Researcher: The antibody Fv covers an exposed β-sheet face and the N-terminus of its target, an HMA domain-containing protein from Acidihalobacter.

The target sequence is MQSFELQIGSMHCNGCALRLEQMLKRVSGVSAVKVSYQDGQARLIIDPDATSPEKLVALVTDAGFTAKTTLEGRRHDEHRT

The starting design is VH: QVQLVQSGAEVKKPGSSVKVSCKASGGVGFDDLISWVRQAPGQGLEWMGWIIRGFDKANYAQKFQGRVIITADESSNTAYMELNSLKSEDTAVYYCAKRNLGSLDGTEETDDSHVDIWGQGTMVTVSS VL: DIVLTQTPLSLPVSLGDQASISCRSSQSLLKKKRKNTLHWYLQKPGQSPKLLIYKVSNRFSGVPDRFSGSGSGTDFTLKISRVEAEDLGVYFCSQITKNGSTTFGAGTKLELK

Computed backbone of the complex, before any changes:
Amino acid sequence: MQSFELQIGSMHCNGCALRLEQMLKRVSGVSAVKVSYQDGQARLIIDPDATSPEKLVALVTDAGFTAKTTLEGRRHDEHRT
Amino acid sequence: QVQLVQSGAEVKKPGSSVKVSCKASGGVGFDDLISWVRQAPGQGLEWMGWIIRGFDKANYAQKFQGRVIITADESSNTAYMELNSLKSEDTAVYYCAKRNLGSLDGTEETDDSHVDIWGQGTMVTVSS
Amino acid sequence: DIVLTQTPLSLPVSLGDQASISCRSSQSLLKKKRKNTLHWYLQKPGQSPKLLIYKVSNRFSGVPDRFSGSGSGTDFTLKISRVEAEDLGVYFCSQITKNGSTTFGAGTKLELK
């Protein structure tokens, strides 16, 4: 089991976070997920043999939200002016 | 440094319950796994279950399913193991242990499979 | 369900001897990335178990280099090149499954004589 975080945009209420959490819970290879509307993030425990951060970002994006990994977000933040 | 400090020894009657605490001092991540392991006198180690503290997600060994409840309190950095319907066979030292889960963000370690730190143990004696 | 079988269960030694402890898994521990999840612990009398070797062959911080681990798949070995008094106690091998459940071997007691 391994963990990672996603930064989630375009959540407008706690209901959006709960729906996204339920969607992610159903994905094969996701053992645990916690979506926070207040923090704009998802925390996940996954089986890296069954799924990947890239697949999960795509699923979140297809559901109408924006998503990026914490590492990707940090690299972009380092270049802001 | 991270240390795991457990609650003190307990003497219990058959049929009762015990709740052992395990407080982590220092930094414990949201994805750290707290495991519970027991050892009867003169015997080997027996895994009971774990909790992933930040997710409030627990898993139990089949032998203890229905009798053990593992919980965590994030505000106090404390995990709990409750064992119900105690029998004399439950007389043992109960340990908590912290494990790292690997992270997938970048070049970080991908191995999630070793135990780093053990608590001092809690003796639970079940006597009639 | 993985069963870990340790041999011997008791290993009498003299100080300065080389010691060798075996752990056999009922199933291969080899993953796609060739990672084995087998660990070794030492429990000295009256103490908690302590991590000695992780992922087959990696010594944990502060563990002397007289300890070495080897093996792959189903057969794993812990070796002590020169036994010291502080090495006496019970050695356990351990494996963690994909769902985080844990299996321990029955233990090998390293003792004098």
């Amino acid at each position: 089991m391994q963990s990672f975080e996603l930064q989630i945009g375009s959540m407008h209420c706690n209901g959006c976070a709960l729906r996204l959490e339920q969607m992610l819970k159903r994905v094969s290879g996701v053992s645990a997920v916690k979506v926070s509307y207040q923090d704009g993030q998802a925390r996940l425990i996954i089986d890296p043999d069954a799924t990947s951060p890239e697949k999960l970002v795509a699923l979140v994006t297809d559901a109408g939200f924006t998503a990026k990994t914490t590492l990707e977000g940090r690299r972009h933040d380092e270049h802001r002016t | 440094q991270v240390q795991l400090v457990q609650s003190g020894a307990e003497v219990k009657k058959p049929g009762s319950s015990v709740k052992v605490s395990c407080k982590a001092s220092g930094g414990v991540g949201f994805d750290d796994l707290i495991s519970w392991v027991r050892q009867a006198p003169g015997q080997g180690l027996e895994w009971m279950g774990w909790i992933i503290r930040g997710f409030d997600k627990a898993n139990y060994a089949q032998k203890f399913q229905g009798r053990v409840i593992i919980t965590a309190d994030e505000s106090s950095n404390t995990a709990y193991m409750e064992l119900n319907s105690l029998k004399s066979e439950d007389t043992a030292v109960y340990y908590c242990a912290k494990r790292n889960l690997g992270s997938l963000d970048g070049t970080e370690e991908t191995d999630d499979s070793h135990v780093d730190i053990w608590g001092q143990g809690t003796m639970v004696t079940v006597s009639s | 369900d993985i069963v870990l079988t340790q041999t011997p269960l008791s290993l009498p030694v003299s100080l300065g001897d080389q010691a060798s402890i075996s752990c056999r898994s009922s199933q291969s521990l080899l993953k796609k990335k060739r990672k084995n999840t087998l660990h070794w612990y030492l429990q000295k009398p009256g103490q908690s178990p302590k991590l000695l070797i992780y992922k087959v062959s990696n010594r944990f911080s502060g563990v002397p280099d007289r300890f070495s681990g080897s093996g792959s798949g189903t057969d794993f070995t812990l070796k002590i090149s020169r036994v010291e008094a502080e090495d006496l106690g019970v050695y356990f091998c351990s494996q963690i499954t994909k769902n985080g459940s844990t299996t321990f071997g029955a233990g090998t007691k390293l003792e004098l004589k």

Modeller: All structures and binding outcomes here are computed, not measured. Numbering is sequential along each chain. Residues marked heavy or light are the antibody's; the rest are the target's.

Researcher: If we introduce heavy L104V/S113G, should we expect improvement?

Modeller: No, expect no meaningful change. Heavy L104, in CDR-H3, rests against Q2, F4 and P53. In a shifted pose, the shorter valine trades F4 for I46, so this largely hydrophobic patch seems accommodating. Heavy position 113 has no lasting contact either way. We keep the starting design.

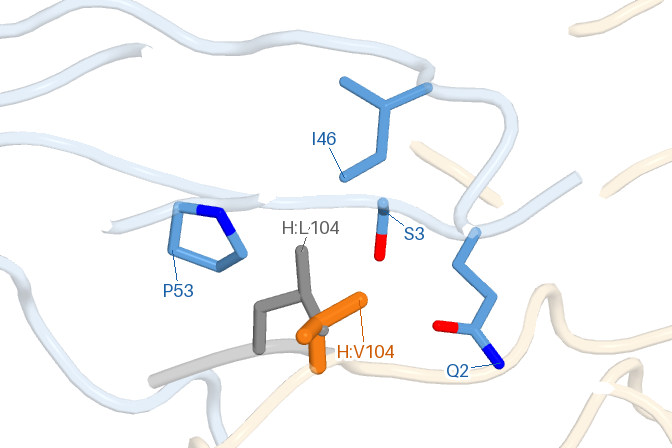
Heavy L104V near Q2, I46 and P53, with the old side chain gray, the new orange and target residues blue. Only one of the repeated predictions is pictured each time, with dashes for its possible hydrogen bonds; the description keeps to bonds found in a majority of the models.

Researcher: What is the expected outcome of heavy F30Y/G102Y?

Modeller: Probably diminished binding, with no reliable pose. Heavy F30, in CDR-H1, lies against E5 and R43, while heavy G102 forms a backbone hydrogen bond with S3. A tyrosine may crowd that close approach, though the two substitutions cannot be separated.

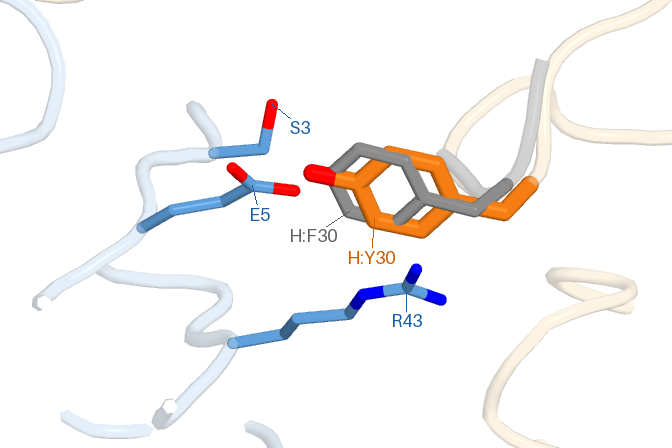
Heavy F30Y with S3, E5 and R43, overlaid on the earlier pose.

Researcher: What happens when the binder carries heavy L33E/I52L and light N99D?

Modeller: Binding probably deteriorates, and the placement becomes uncertain. Heavy I52, in CDR-H2, touches M1 and I45; heavy L33 and light N99 graze M1. Two new acids beside a hydrophobic methionine could be costly, as could the leucine's different branching.

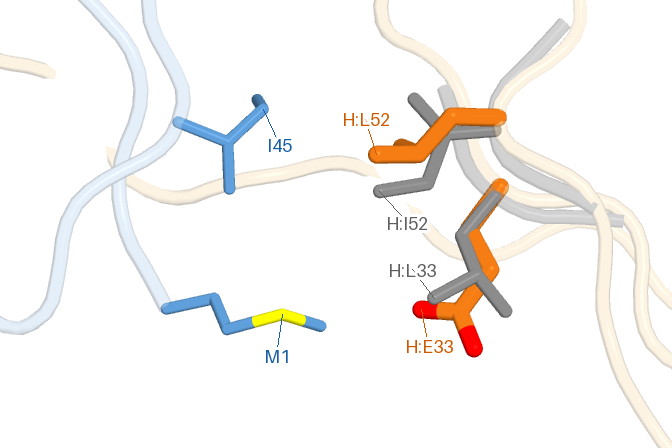
Heavy I52L/L33E with M1 and I45, overlaid on the earlier pose.

Researcher: Does heavy F55V/N100R with light G100I make a better binder?

Modeller: Yes, the prediction says so, and it becomes the best design so far. Heavy F55 spans A32, V33, K34, R43, L44 and I45, whereas valine reaches only S31 and I45. But the pose shifts, and heavy F30 picks up A32, K34 and I45, apparently taking over that patch. Light I100, in CDR-L3, settles against M1, while heavy R100 has no persistent contact. These gains may offset losses that include the salt bridge from light K98 to D47.

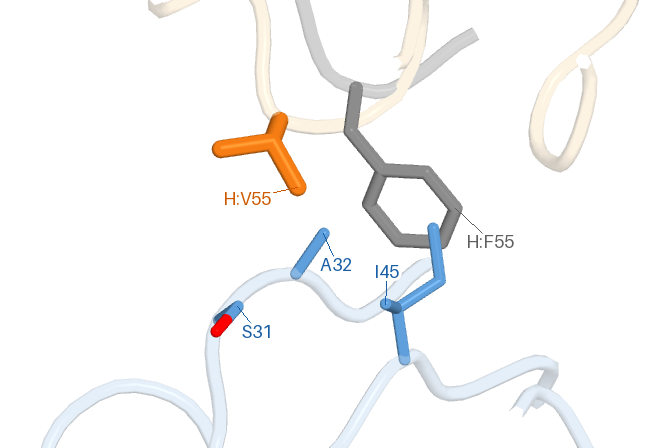
Heavy F55V with S31, A32 and I45, the old binder overlaid on the new pose.

Researcher: Does heavy S103Y/D105T push affinity up or down?

Modeller: Up, by prediction, so both are carried forward. Heavy S103 only brushes Q2 and S3; in an adjusted pose, the tyrosine lies against S3 and E5. Heavy T105 meets E72, where the aspartate had no stable contact. A broader side chain and one less acid near glutamates could both help, although heavy E108 now sits close to E72.

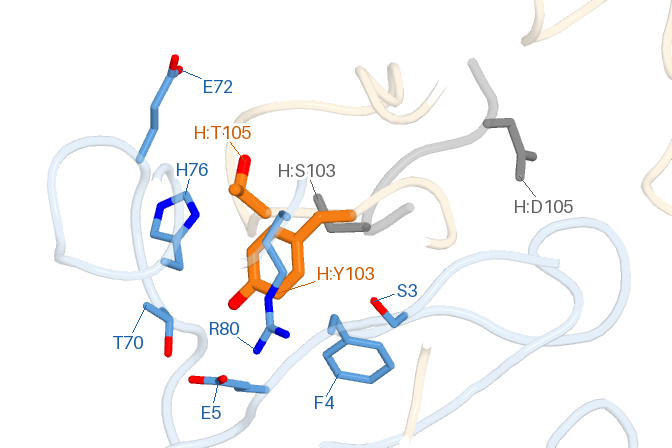
Heavy S103Y/D105T with S3, E5 and E72.

Researcher: Summarise the binding consequence of heavy I52V/L101F/T105S.

Modeller: Sharply reduced predicted binding, without a dependable pose. Beforehand, heavy L101 leans on I45, heavy I52 skims M1 and I45, and heavy T105 meets E72. Phenylalanine may be too bulky beside I45, while the other two substitutions each remove a carbon from a contacting side chain.

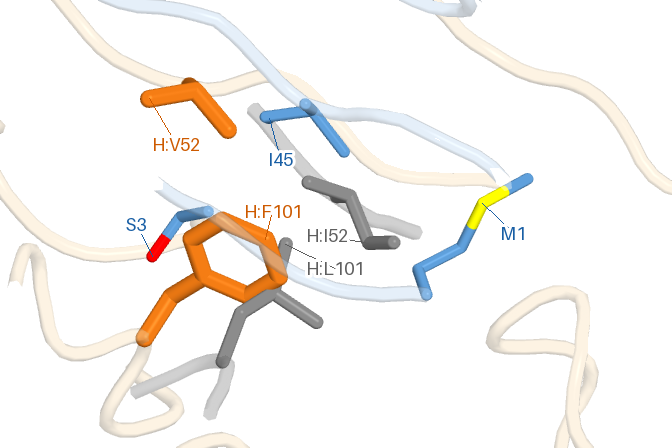
Heavy L101F/I52V with M1, S3 and I45.

Researcher: Should we expect improvement from heavy F30E/L101Y?

Modeller: No, expect a steep decline and no trustworthy pose. Heavy F30 now covers A32, V33, K34, R43, L44 and I45. Glutamate might seem suited to the two basic residues, but it probably cannot replace a ring across their nonpolar neighbours. Heavy Y101 also puts a larger, more polar group where leucine meets I45.

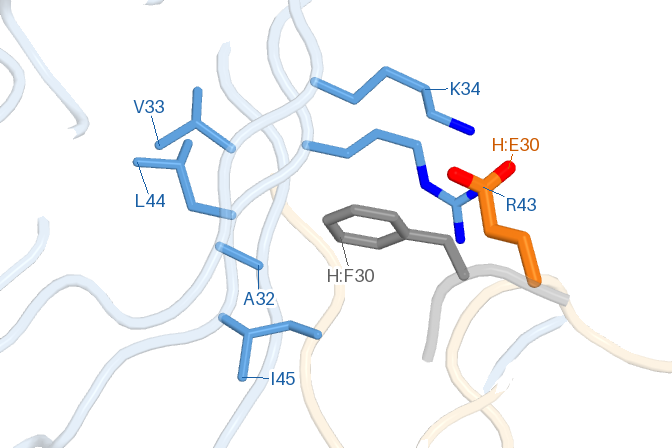
Heavy F30E with A32, K34, R43 and I45, overlaid on the earlier pose.

Researcher: What outcome is expected for heavy F30Y/D31Q/D111E?

Modeller: Probably much weaker binding. The pose moves, and heavy Y30 retains only R43 from the phenylalanine's broad patch. Heavy Q31 still hydrogen-bonds to S3 but, being neutral, loses the salt bridge to R43. Heavy L101 also leaves I45, and heavy position 111 stays out of steady contact. The lost coverage and charge pairing are plausible causes.

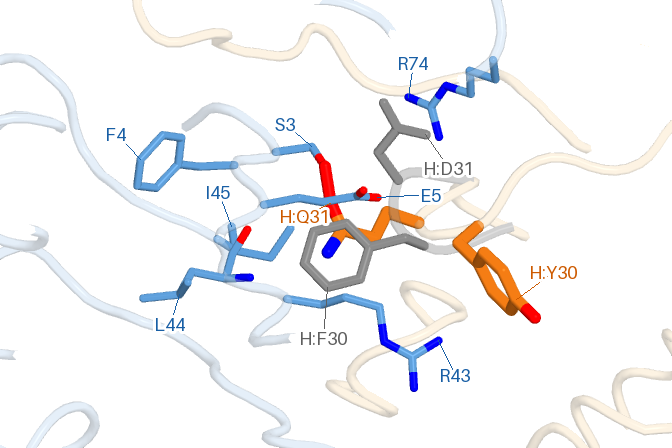
Heavy F30Y/D31Q with S3, R43 and I45, the old binder overlaid on the new pose.

Researcher: What happens to binding with heavy L101S/Y103R?

Modeller: It probably deteriorates badly, and no convincing pose emerges. Serine gives up the hydrophobic bulk facing I45, and arginine replaces the ring against S3 and E5. Small and aromatic replacements for heavy L101 have now both accompanied large drops, suggesting that leucine fits well, although it never changes alone.

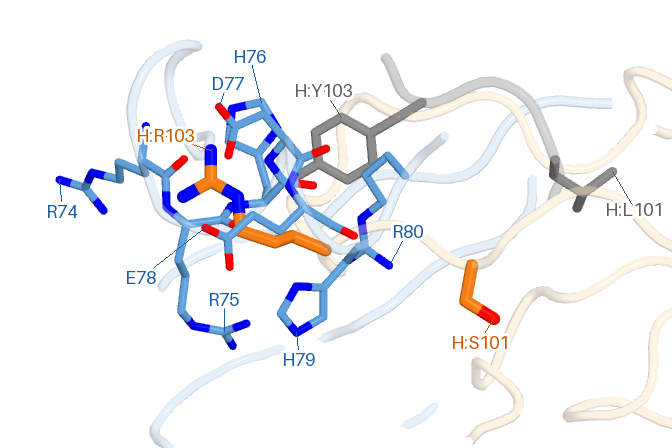
Heavy Y103R/L101S with target residues R74 to R80, overlaid on the earlier pose.

Researcher: Does heavy L104Y/E108H with light K33V make a better binder?

Modeller: No, it is predicted to be no different. Heavy Y104 keeps Q2, P53 and the backbone bond to S3, swaps I46 for F4, and adds a hydrogen bond to E54. Heavy H108 removes the like-charge pairing with E72, and light V33 loses a faint touch on P48. The contacts don't explain why this brings no gain, and none of it is kept.

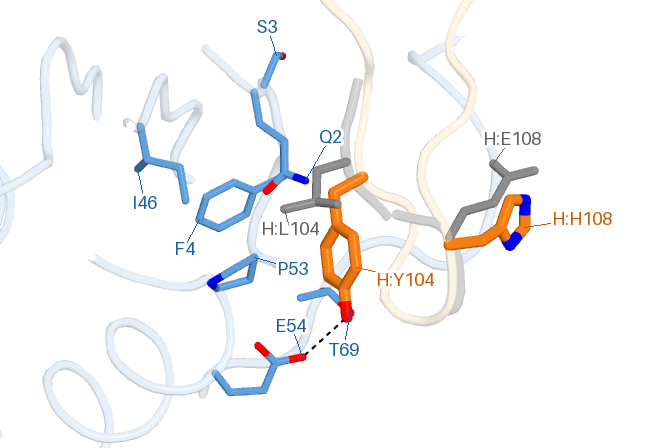
Heavy L104Y/E108H with Q2, F4, P53 and E54.

Researcher: Does heavy F30W/H114G move affinity up or down?

Modeller: Up, in the model, making this the best design so far. The pose shifts: tryptophan leaves A32, V33, K34 and L44, keeps R43 and I45, and reaches S3. Its ring NH can donate a hydrogen bond, and it gains one to E5. Heavy D31 pairs with R74, and heavy W50 and heavy I52 engage M1 and I45 respectively. Heavy position 114 makes no steady contact, but glycine could alter the loop's shape, so tryptophan cannot take sole credit.

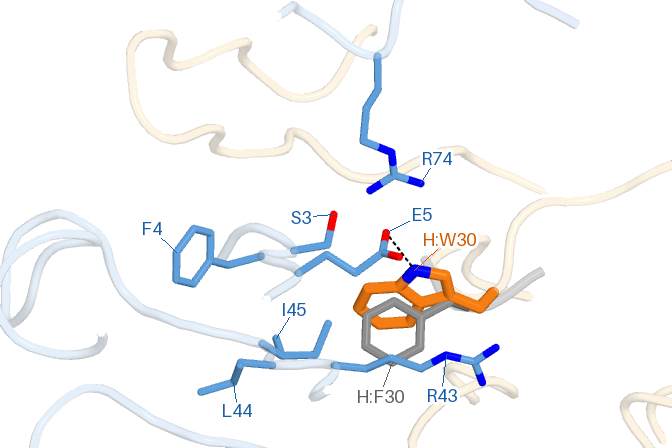
Heavy F30W with S3, E5, R43 and I45, the old binder overlaid on the new pose.

Researcher: Summarise the consequence of heavy G54Y/V55F with light I100A.

Modeller: Enhanced predicted binding, and we carry all three forward. Heavy V55 touches just A32 and R43; the restored phenylalanine again spans A32 to K34 and R43 to I45. Heavy Y54 lies along K34 and R43, whose long side chains suit an aromatic face, and its backbone hydrogen bond moves from R43 to K34. Light A100 reaches M1, which the isoleucine had lost. Heavy W30 gives up I45 and its bond to E5. The patch seems to want a ring, which either CDR-H1 or CDR-H2 can supply.

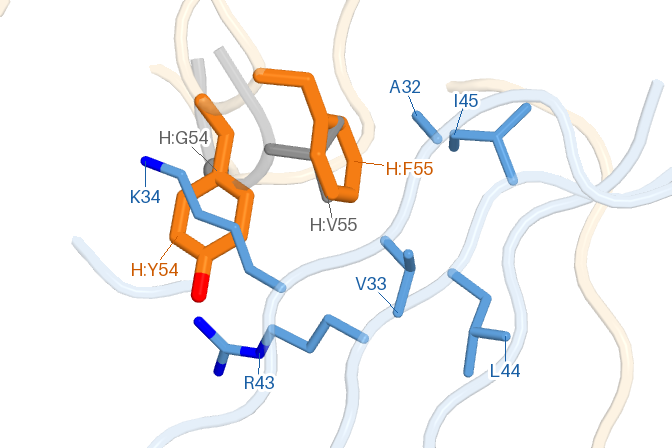
Heavy V55F/G54Y with A32, K34, R43 and I45.

Researcher: If we introduce heavy G106V and light R34G/N99S, should the binder improve?

Modeller: No, expect no meaningful change, so they are left out. Heavy V106 exchanges a backbone hydrogen bond with T70 for contact with T69. Light G34, in CDR-L1, loses the arginine's contact with P48 and salt bridge to D49. Light position 99 still just grazes M1. Either these contacts matter little or the changes cancel.

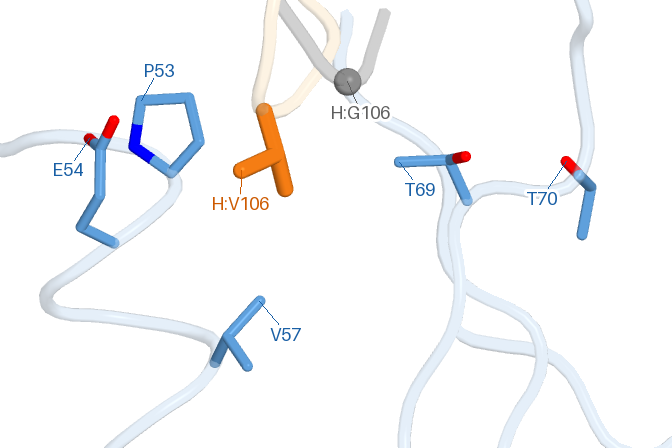
Heavy G106V with T69 and T70.

Researcher: What is the expected outcome of heavy R100L with light K98Y?

Modeller: Probably diminished binding. Leucine removes the like-charge approach of heavy R100 to R75 and touches H76, while light Y98 preserves the backbone bond to M1. Those contacts don't explain the decline. However, the pose shifts and light A100 loses M1, which may contribute.

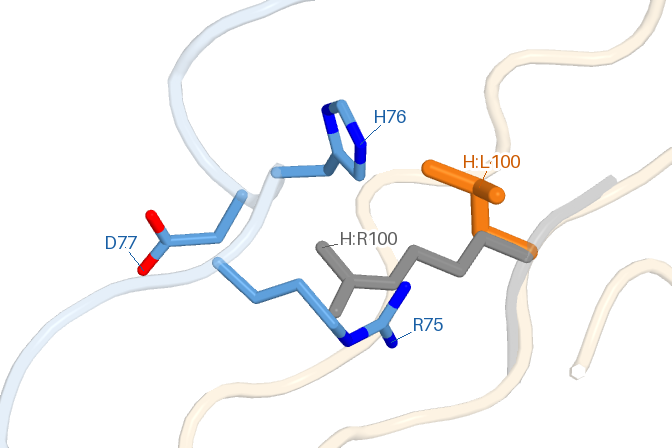
Heavy R100L with R75 and H76.

Researcher: What happens with heavy Y103F/E108D and light R34G?

Modeller: Binding probably stays level. Without the hydroxyl, heavy F103 keeps S3 and R75, loses G73, and adds F4, E5 and T70. Heavy D108 withdraws from marginal contacts with E72 and G73, and heavy E109 loses its hydrogen bond to Q2. The salt bridge to D49 again disappears without net cost, suggesting it is dispensable.

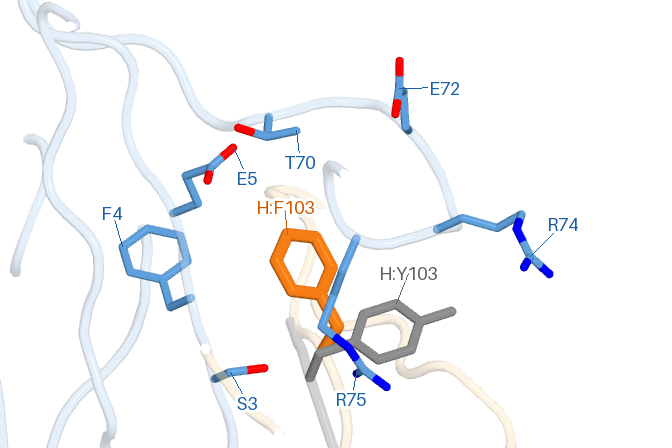
Heavy Y103F with S3, F4, E5, T70 and R75.

Researcher: Which design is best overall?

Modeller: The one from round twelve, predicted to bind far better than the start, with a confidently modelled interface. It carries heavy F30W/G54Y/N100R/S103Y/D105T/H114G and light G100A.

Its sequence is VH: QVQLVQSGAEVKKPGSSVKVSCKASGGVGWDDLISWVRQAPGQGLEWMGWIIRYFDKANYAQKFQGRVIITADESSNTAYMELNSLKSEDTAVYYCAKRRLGYLTGTEETDDSGVDIWGQGTMVTVSS VL: DIVLTQTPLSLPVSLGDQASISCRSSQSLLKKKRKNTLHWYLQKPGQSPKLLIYKVSNRFSGVPDRFSGSGSGTDFTLKISRVEAEDLGVYFCSQITKNASTTFGAGTKLELK

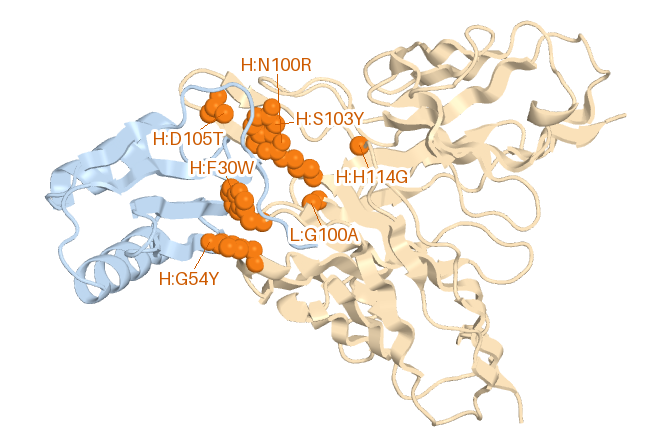
The final complex, target pale blue and binder pale orange, with side chains that differ from the start as orange spheres.

Researcher: What does this target want from a binder?

Modeller: The predictions favor aromatic cover over A32 to K34 and R43 to I45, supplied by heavy F55 and heavy Y54, with heavy W30 against S3 and R43. They favor nonpolar groups around M1 and I45, including heavy W50, heavy I52, heavy L101 and light A100, and an aspartate at heavy 31 near the target's arginines.

In CDR-H3, they favor backbone bonds to S3 from heavy G102 and heavy L104, a ring at heavy 103, and neutral threonine at heavy 105 beside E72. Heavy 104 tolerates valine or tyrosine.

They argue against acids beside M1, glutamate or tyrosine at heavy 30, bulk at heavy 102, and replacing heavy L101. Each of these preferences is inferred from substitutions made in combination.